The starting design is a 124-residue nanobody modelled against the competence protein ComFB from Clostridiaceae, possibly a single domain of it. All structures and outcomes here are computed predictions, and none has been checked by experiment.

Target: MTLYNFMETEAKYHLKEVLNKYPTACKCEECKNDILAIALNNLPPKYISRSIGEVSSKLKSQLEGQFPADILRELTKATEIVIRNPRHK

Starting design: QVQLVESGGSLVQPGGSLRLSCAASGRSLSLLYMGWFRQAPGKEREFVAAIDLIFDTTNYADSAKGRFTLSRDNTKNTVYLQMNSLKPDDTAVYYCAADHGIYISRREEDYVYWGQGTQVTVSS

This is the structural model for those sequences.
Amino acid sequence: MTLYNFMETEAKYHLKEVLNKYPTACKCEECKNDILAIALNNLPPKYISRSIGEVSSKLKSQLEGQFPADILRELTKATEIVIRNPRHK
Amino acid sequence: QVQLVESGGSLVQPGGSLRLSCAASGRSLSLLYMGWFRQAPGKEREFVAAIDLIFDTTNYADSAKGRFTLSRDNTKNTVYLQMNSLKPDDTAVYYCAADHGIYISRREEDYVYWGQGTQVTVSS
């Protein structure tokens, strides 16, 4: 894939860490996708291309600093919403 | 740059077993899944199996189900393909591949990182 939203990658990368803080949360694929959708709709997208799939030094610095905190906050908020409004299968 | 290095390819007799490894190294974007493709002589490269590096969910091609098991170590930087009940049809170069997309794909064009391959030969 030559063009993608790096925030999708980072949100999923951190999702397990967040879910571990909520042992009663449903971990089915549908609920995980609900969490990701809510969180990603509240995060700015970061589109990059495969031809620059190695992230520039500037973007890497942003990702190591503020972006992980923002991602974890939005995933936590999204997880709490999904827990209060569960669906299952 | 992400580098994928395969190992464990060998000559084995039919019915035998092999374990392939793939180690990922280097600074890069977060990898979300890793998997294996294979290419037999004169054939197109085909999907074998992949694992989600976050939740350990696996996806197997029909030819691999029941005989091959994909796993990884706790570091999430190495995946293993345990191949049992090997048949001559399993003879191929096995390639490790990885990507940062959020869903496992069976299509080789969806993988951005590739190893150099390791030869598996199953013959009497």
């Amino acid at each position: 894939m030559t063009l993608y939203n790096f925030m999708e990658t980072e949100a999923k990368y951190h999702l397990k860490e967040v879910l571990n803080k909520y042992p009663t949360a449903c971990k089915c694929e549908e609920c995980k996708n609900d969490i990701l959708a809510i969180a990603l709709n509240n995060l700015p997208p970061k589109y990059i291309s495969r031809s620059i799939g190695e992230v520039s030094s500037k973007l890497k610095s942003q990702l190591e600093g503020q972006f992980p905190a923002d991602i974890l906050r939005e995933l936590t908020k999204a997880t709490e919403i999904v827990i209060r409004n569960p669906r299952h299968k | 740059q992400v580098q994928l290095v395969e190992s464990g390819g060998s000559l084995v007799q039919p019915g035998g077993s092999l374990r392939l490894s793939c180690a990922a190294s280097g600074r890069s974007l977060s990898l979300l899944y890793m998997g294996w493709f294979r290419q037999a002589p004169g054939k197109e490269r085909e999907f074998v199996a992949a694992i989600d590096l976050i939740f350990d969910t696996t996806n197997y091609a029909d030819s691999a189900k029941g005989r091959f098991t994909l796993s990884r170590d706790n570091t999430k930087n190495t995946v293993y393909l345990q191949m049992n009940s090997l048949k001559p049809d399993d003879t191929a170069v096995y390639y490790c591949a990885a990507d940062h997309g959020i869903y496992i794909s069976r299509r080789e064009e969806d993988y951005v990182y590739w190893g150099q391959g390791t030869q598996v030969t199953v013959s009497s």

Numbering runs sequentially along each chain, without an antibody scheme. The nanobody's three binding loops, CDR1 to CDR3, meet a largely helical face of the target. Ser30 and Leu32 of CDR1 lie against target Tyr13. In CDR2, Asp52 forms a salt bridge with target Lys12, and Phe55 rests on target Lys12, Leu15, Lys16, Leu19 and Lys32. CDR3 reaches target Tyr4, Glu8, Thr9 and Asn33.

Every edit is to the binder, and each variant is compared with the parent, the best design so far.

## Variant 1

What would you expect isoleucine in place of Tyr103, with glutamate in place of Asp110, to do to binding?

Prediction: Probably nothing, so the parent stays. In CDR3, Tyr103 hydrogen-bonds to target Asn33, whereas isoleucine only grazes target Lys12. Position 110 loses a faint contact with target Met1. Neither original contact seems essential.

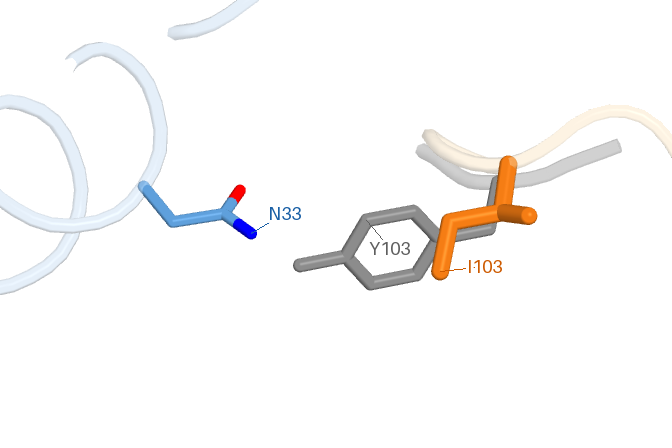
Isoleucine in place of Tyr103 near target Asn33, with the old side chain gray, the new one orange and target residues blue. Throughout, dashed lines are the polar contacts of just the one model drawn; the text follows the consensus of the predictions, so the two can differ.

## Variant 2

What is the likely effect of methionine in place of Ile102?

Prediction: Likely no real change, and the edit is not kept. Methionine loses this CDR3 position's packing on target Lys12, but still meets target Glu8. The backbone hydrogen bond to Lys12 also survives, which may explain the tolerance.

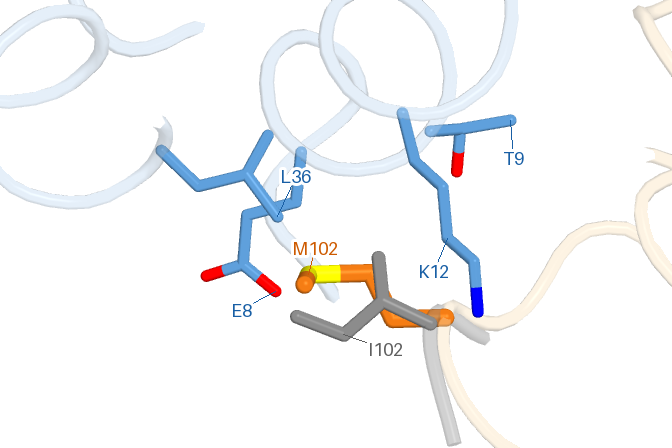
Methionine in place of Ile102, with target Glu8, Thr9, Lys12 and Leu36.

## Variant 3

Is binding lost with leucine in place of Ile54, asparagine in place of Phe55 and valine in place of Asp110?

Prediction: Yes, it declines sharply, and no reliable pose emerges. Ile54 lies on target Tyr13 in the parent, and Asp110 contributes little contact. Small, polar asparagine would poorly cover the leucines and lysine stems beneath Phe55, a plausible but unisolated cause.

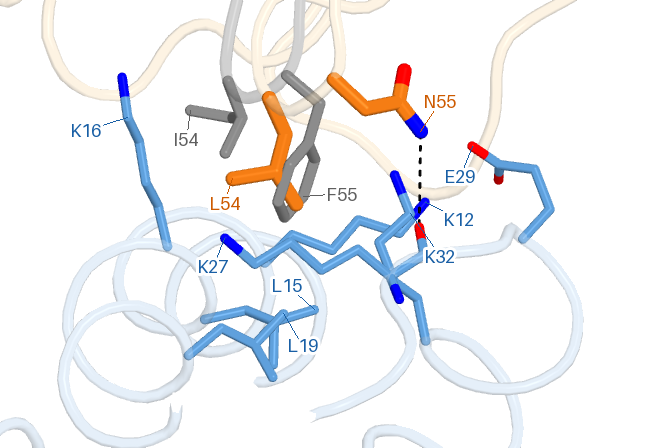
Asparagine in place of Phe55 and leucine in place of Ile54, with target Lys12, Leu15, Lys16, Leu19 and Lys32.

## Variant 4

Does glycine in place of Tyr111 help, hurt or leave binding alone?

Prediction: It hurts badly, leaving the binder's placement uncertain. Tyr111 makes no lasting target contact, so the interface does not explain this. Its ring may support the shape of CDR3.

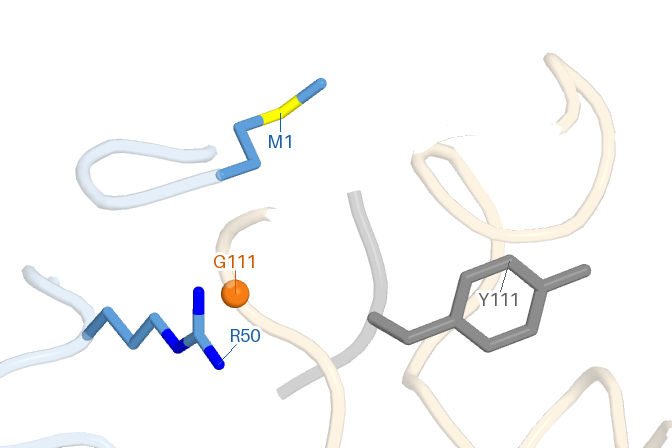
Glycine in place of Tyr111, overlaid on the parent's pose, with target Met1 and Arg50.

## Variant 5

What would you expect lysine in place of Tyr111 to do?

Prediction: Probably weaken binding greatly, again without a dependable pose. A long, charged side chain serves no better than glycine, which suggests that the loop relies on something particular to tyrosine, perhaps its broad ring.

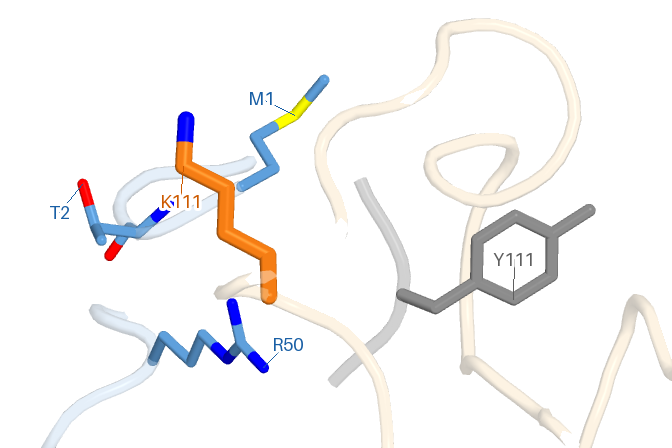
Lysine in place of Tyr111, overlaid on the parent's pose, with target Met1, Thr2 and Arg50.

## Variant 6

What is the likely effect of valine in place of Ile102 and proline in place of Glu108?

Prediction: Likely no real change, so the parent stands. Valine preserves the packing on target Glu8 and Lys12 and the backbone bond to Lys12. Position 108 stays clear of the target. Binder Leu29 gains contact with target Lys60, to no evident benefit.

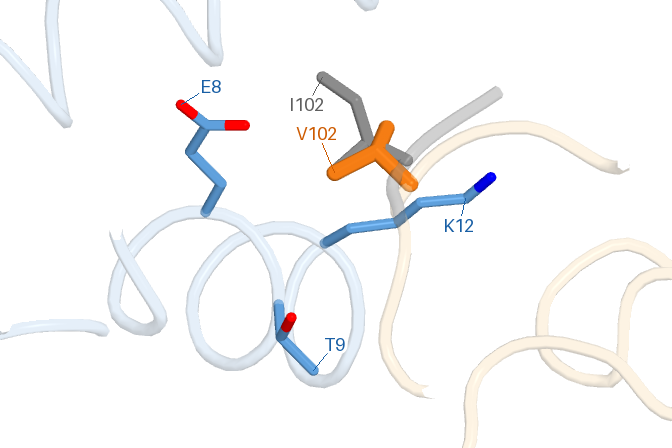
Valine in place of Ile102, with target Glu8, Thr9 and Lys12.

## Variant 7

Is binding lost with aspartate in place of His100 and glycine in place of Ile102?

Prediction: Yes, it falls steeply, with no trustworthy pose. The parent's His100 hydrogen-bonds to and packs against target Tyr4 and Thr9. Aspartate removes that ring and glycine removes the side chain lying on target Glu8 and Lys12, so either could be responsible.

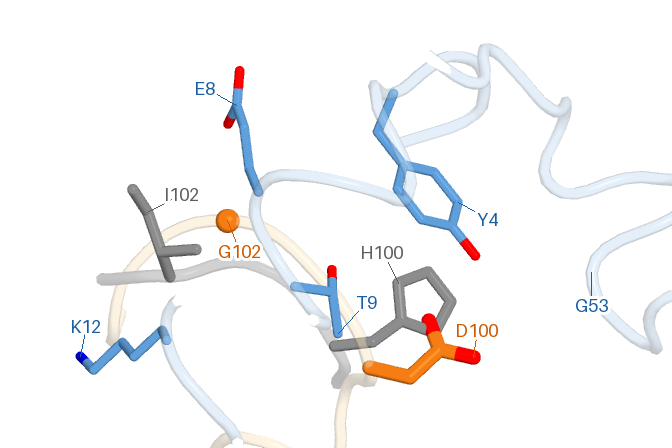
Aspartate in place of His100 and glycine in place of Ile102, overlaid on the parent's pose, with target Tyr4, Glu8, Thr9 and Lys12.

## Variant 8

Rate threonine in place of Phe55, arginine in place of Ile102 and tyrosine in place of Val112: helpful, harmful or neutral?

Prediction: Very harmful, and the pose is unresolved. Threonine would cover less of Phe55's patch, while arginine brings positive charge near target Lys12. Val112 has no stable target contact to lose. The effects cannot be separated.

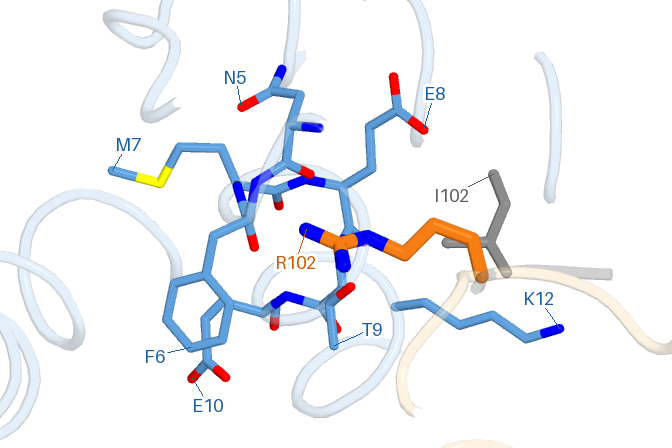
Arginine in place of Ile102, overlaid on the parent's pose, with target Glu8, Thr9, Glu10 and Lys12.

## Variant 9

What would you expect from threonine in place of Ser30, glutamate in place of Asp52 and histidine in place of Tyr111?

Prediction: Probably much weaker binding, with no convincing pose. The edits could disturb Ser30's hydrogen bond to target Glu10 and Asp52's salt bridge to target Lys12. However, losing Tyr111 may suffice, given variants 4 and 5.

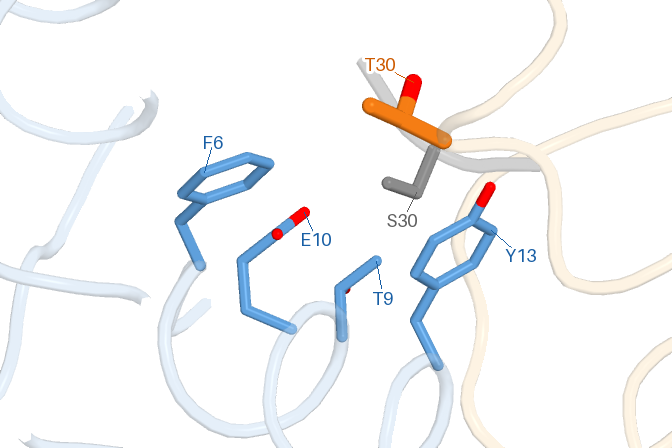
Threonine in place of Ser30, overlaid on the parent's pose, with target Phe6, Thr9, Glu10 and Tyr13.

## Variant 10

What is the likely effect of tryptophan in place of Phe55 and tyrosine in place of His100?

Prediction: Likely a large loss in binding, and no pose is secure. Both positions remain aromatic but grow. Tryptophan may crowd the patch around target Leu15, or tyrosine may fit poorly beside target Tyr4.

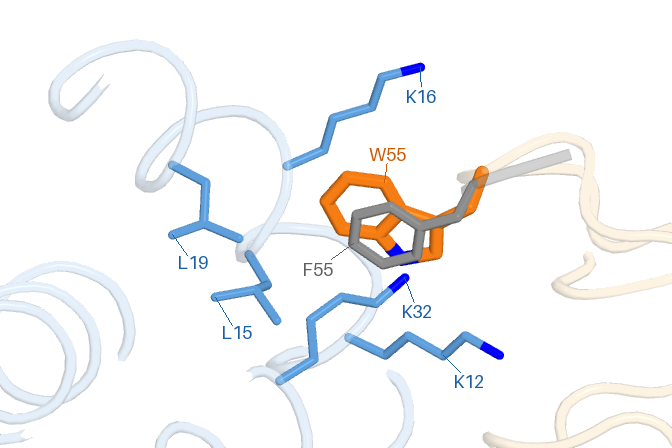
Tryptophan in place of Phe55, with target Lys12, Leu15, Lys16, Leu19 and Lys32.

## Variant 11

Is binding lost with histidine in place of Phe55, methionine in place of Val112 and asparagine in place of Tyr113?

Prediction: Yes, it drops heavily, without a credible pose. The parent's Val112 and Tyr113 offer only Tyr113's brush with target Gly53. Histidine may be too polar for Phe55's patch, though the CDR3 edits could also unsettle their loop.

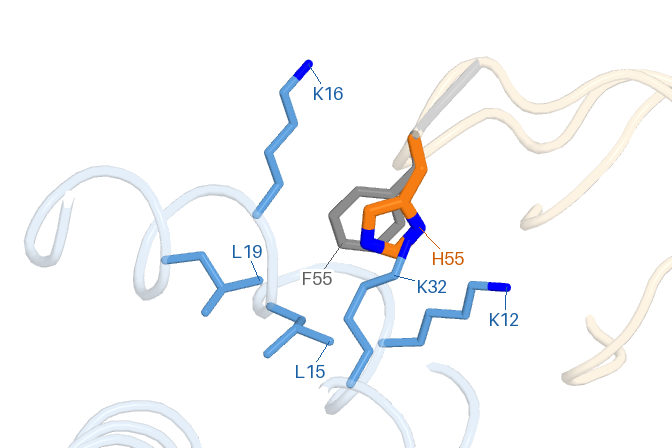
Histidine in place of Phe55, overlaid on the parent's pose, with target Lys12, Leu15, Lys16, Leu19 and Lys32.

## Variant 12

Does histidine in place of Thr57 help, hurt or make no difference?

Prediction: It hurts greatly, and the docking becomes uncertain. Thr57, in CDR2, has no consistent target contact, so the contacts offer no explanation.

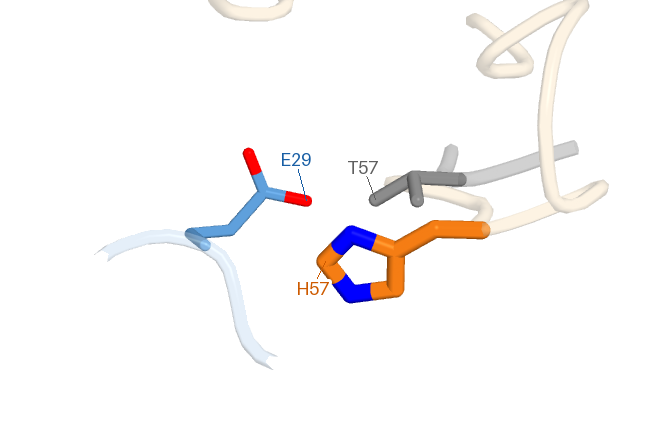
Histidine in place of Thr57, with target Glu29.

## Variant 13

What would you expect from valine in place of Ser30, leucine in place of Ile54 and asparagine in place of Phe55?

Prediction: Probably far weaker binding, with no settled pose. Valine's side chain cannot hydrogen-bond to target Glu10. The CDR2 edits recur from variant 3, making that pair the common suspect.

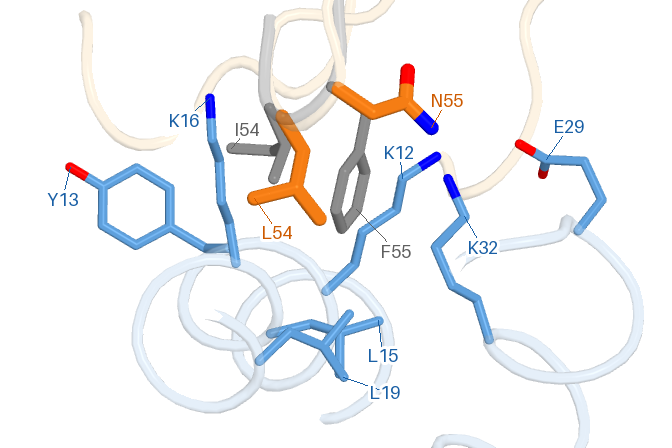
Asparagine in place of Phe55 and leucine in place of Ile54, overlaid on the parent's pose, with target Lys12, Tyr13, Leu15, Lys16 and Leu19.

## Variant 14

What is the likely effect of arginine in place of Ser30 and threonine in place of Val112?

Prediction: Likely a gain in binding, and this becomes the parent. Arginine turns serine's hydrogen bond with target Glu10 into a salt bridge, packs against Glu10 and target Tyr13, and hydrogen-bonds to Tyr13. Thr112 only skims target Arg50, but that residue gains a salt bridge from binder Asp99 and a backbone hydrogen bond from binder Asp110. Either edit may contribute.

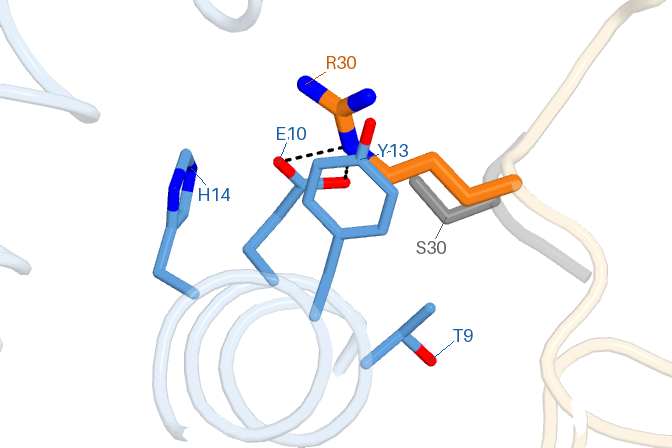
Arginine in place of Ser30, with target Thr9, Glu10, Tyr13 and His14.

## Variant 15

Is binding lost with phenylalanine in place of His100?

Prediction: No, it is gained, and the edit carries forward. Phenylalanine gives up the hydrogen bond to target Tyr4, but retains packing on target Tyr4 and Arg50 and the backbone bond to target Thr9. It also reaches target Phe6 and Ile48. This largely hydrophobic site appears to suit a nonpolar ring, and the tyrosine in variant 10 was never tried alone.

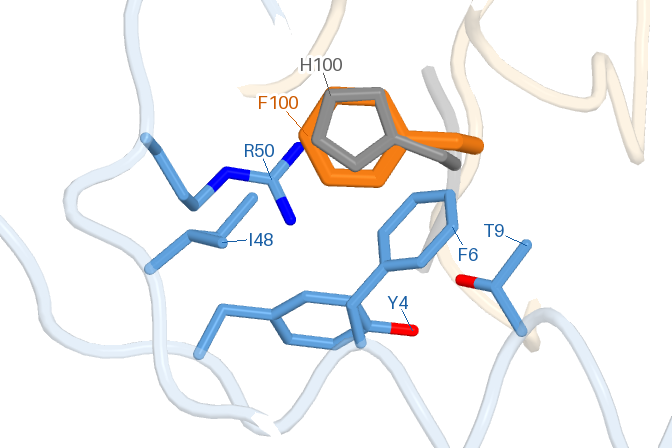
Phenylalanine in place of His100, with target Tyr4, Phe6, Thr9, Ile48 and Arg50.

## Variant 16

Rate isoleucine in place of Leu29, asparagine in place of Asp56 and valine in place of Gly101: helpful, harmful or neutral?

Prediction: Very harmful, with no reliable pose. The parent's Leu29 sits on target Phe6 and Val55, Asp56 grazes target Lys16, and Gly101 brushes target Tyr4 and Arg50. Altered branching, lost charge or a crowded CDR3 could each be the cause.

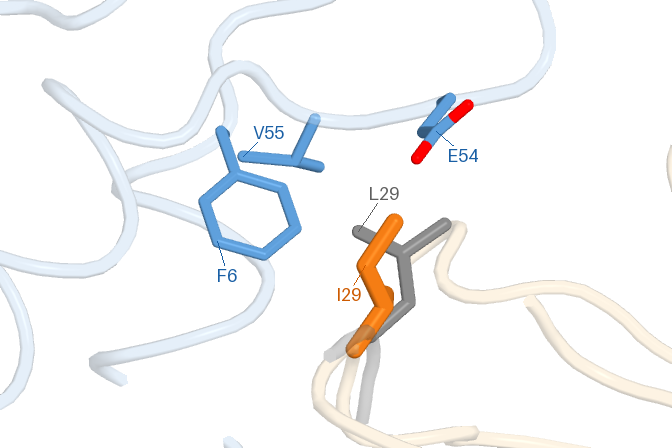
Isoleucine in place of Leu29, with target Phe6, Glu54 and Val55.

## Variant 17

What would you expect from lysine in place of Arg27 and serine in place of Arg30?

Prediction: Probably weaker binding, so the parent stays. Serine trades the salt bridge with target Glu10 for a hydrogen bond and loses packing on Glu10 and target Thr9. Position 27 only grazes the target with either side chain. This points toward Arg30's value without isolating it.

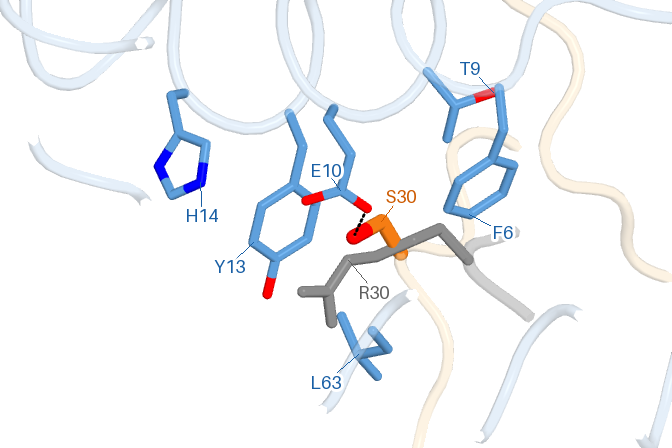
Serine in place of Arg30, with target Thr9, Glu10, Tyr13 and Leu63.

## Variant 18

What is the likely effect of proline in place of Ser28, isoleucine in place of Leu31 and isoleucine in place of Leu32?

Prediction: Likely a gain in binding, and all three edits are kept. Where serine hardly met target Lys60, Pro28 hydrogen-bonds to it through the backbone. Position 31 stays off the target, and Ile32 keeps leucine's packing on target Thr9, Lys12 and Tyr13. Binder Val2 gains packing and a backbone bond with target Glu54, while Arg30 stops packing on target Glu10. A stiffer CDR1 might explain the gain, but no single edit can be credited.

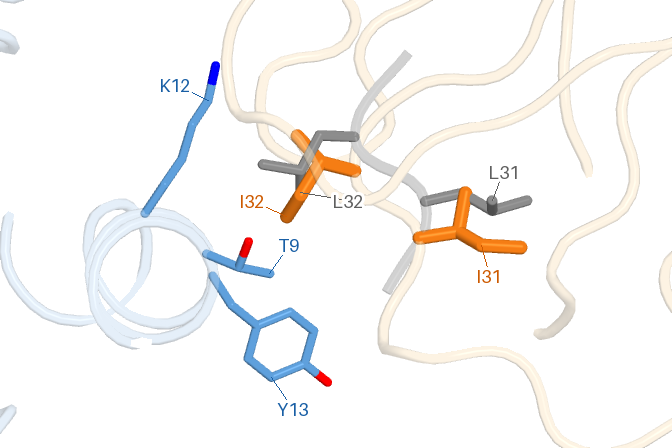
Isoleucine in place of both Leu31 and Leu32, with target Thr9, Lys12 and Tyr13.

## What this target wants

Variant 18 is the best design overall, with a confidently modelled interface and predicted binding far better than the start's. It carries Pro28, Arg30, Ile31, Ile32, Phe100 and Thr112.

Final design: QVQLVESGGSLVQPGGSLRLSCAASGRPLRIIYMGWFRQAPGKEREFVAAIDLIFDTTNYADSAKGRFTLSRDNTKNTVYLQMNSLKPDDTAVYYCAADFGIYISRREEDYTYWGQGTQVTVSS

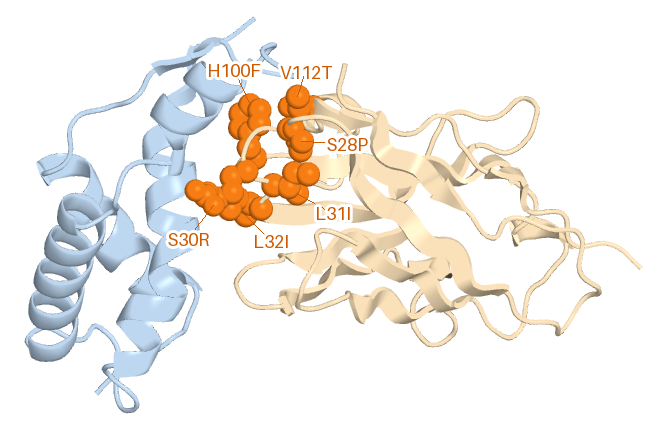
The final complex, with the target pale blue, the binder pale orange and side chains that differ from the start shown as orange spheres.

The predictions favor phenylalanine at binder position 100, against target Tyr4, Phe6, Ile48 and Arg50, the only gain traced to one edit. They also favor retaining Phe55 over the target's leucines and lysine stems, since every variant replacing it fares badly, though always with other edits present.

In the preferred design, binder Arg30 pairs with target Glu10, Asp52 with target Lys12, and Asp99 with target Arg50, which binder Thr112 also hydrogen-bonds. Aliphatic side chains at binder positions 29, 32 and 54 supply packing, and Pro28's backbone meets target Lys60. Binder position 102 accepts isoleucine, valine or methionine.

The predictions argue against shrinking or adding polarity to the hydrophobic contacts at binder positions 55 and 100. They also favor leaving binder Tyr111 and Thr57 alone, because single edits there are costly even though neither makes a lasting target contact in the starting design.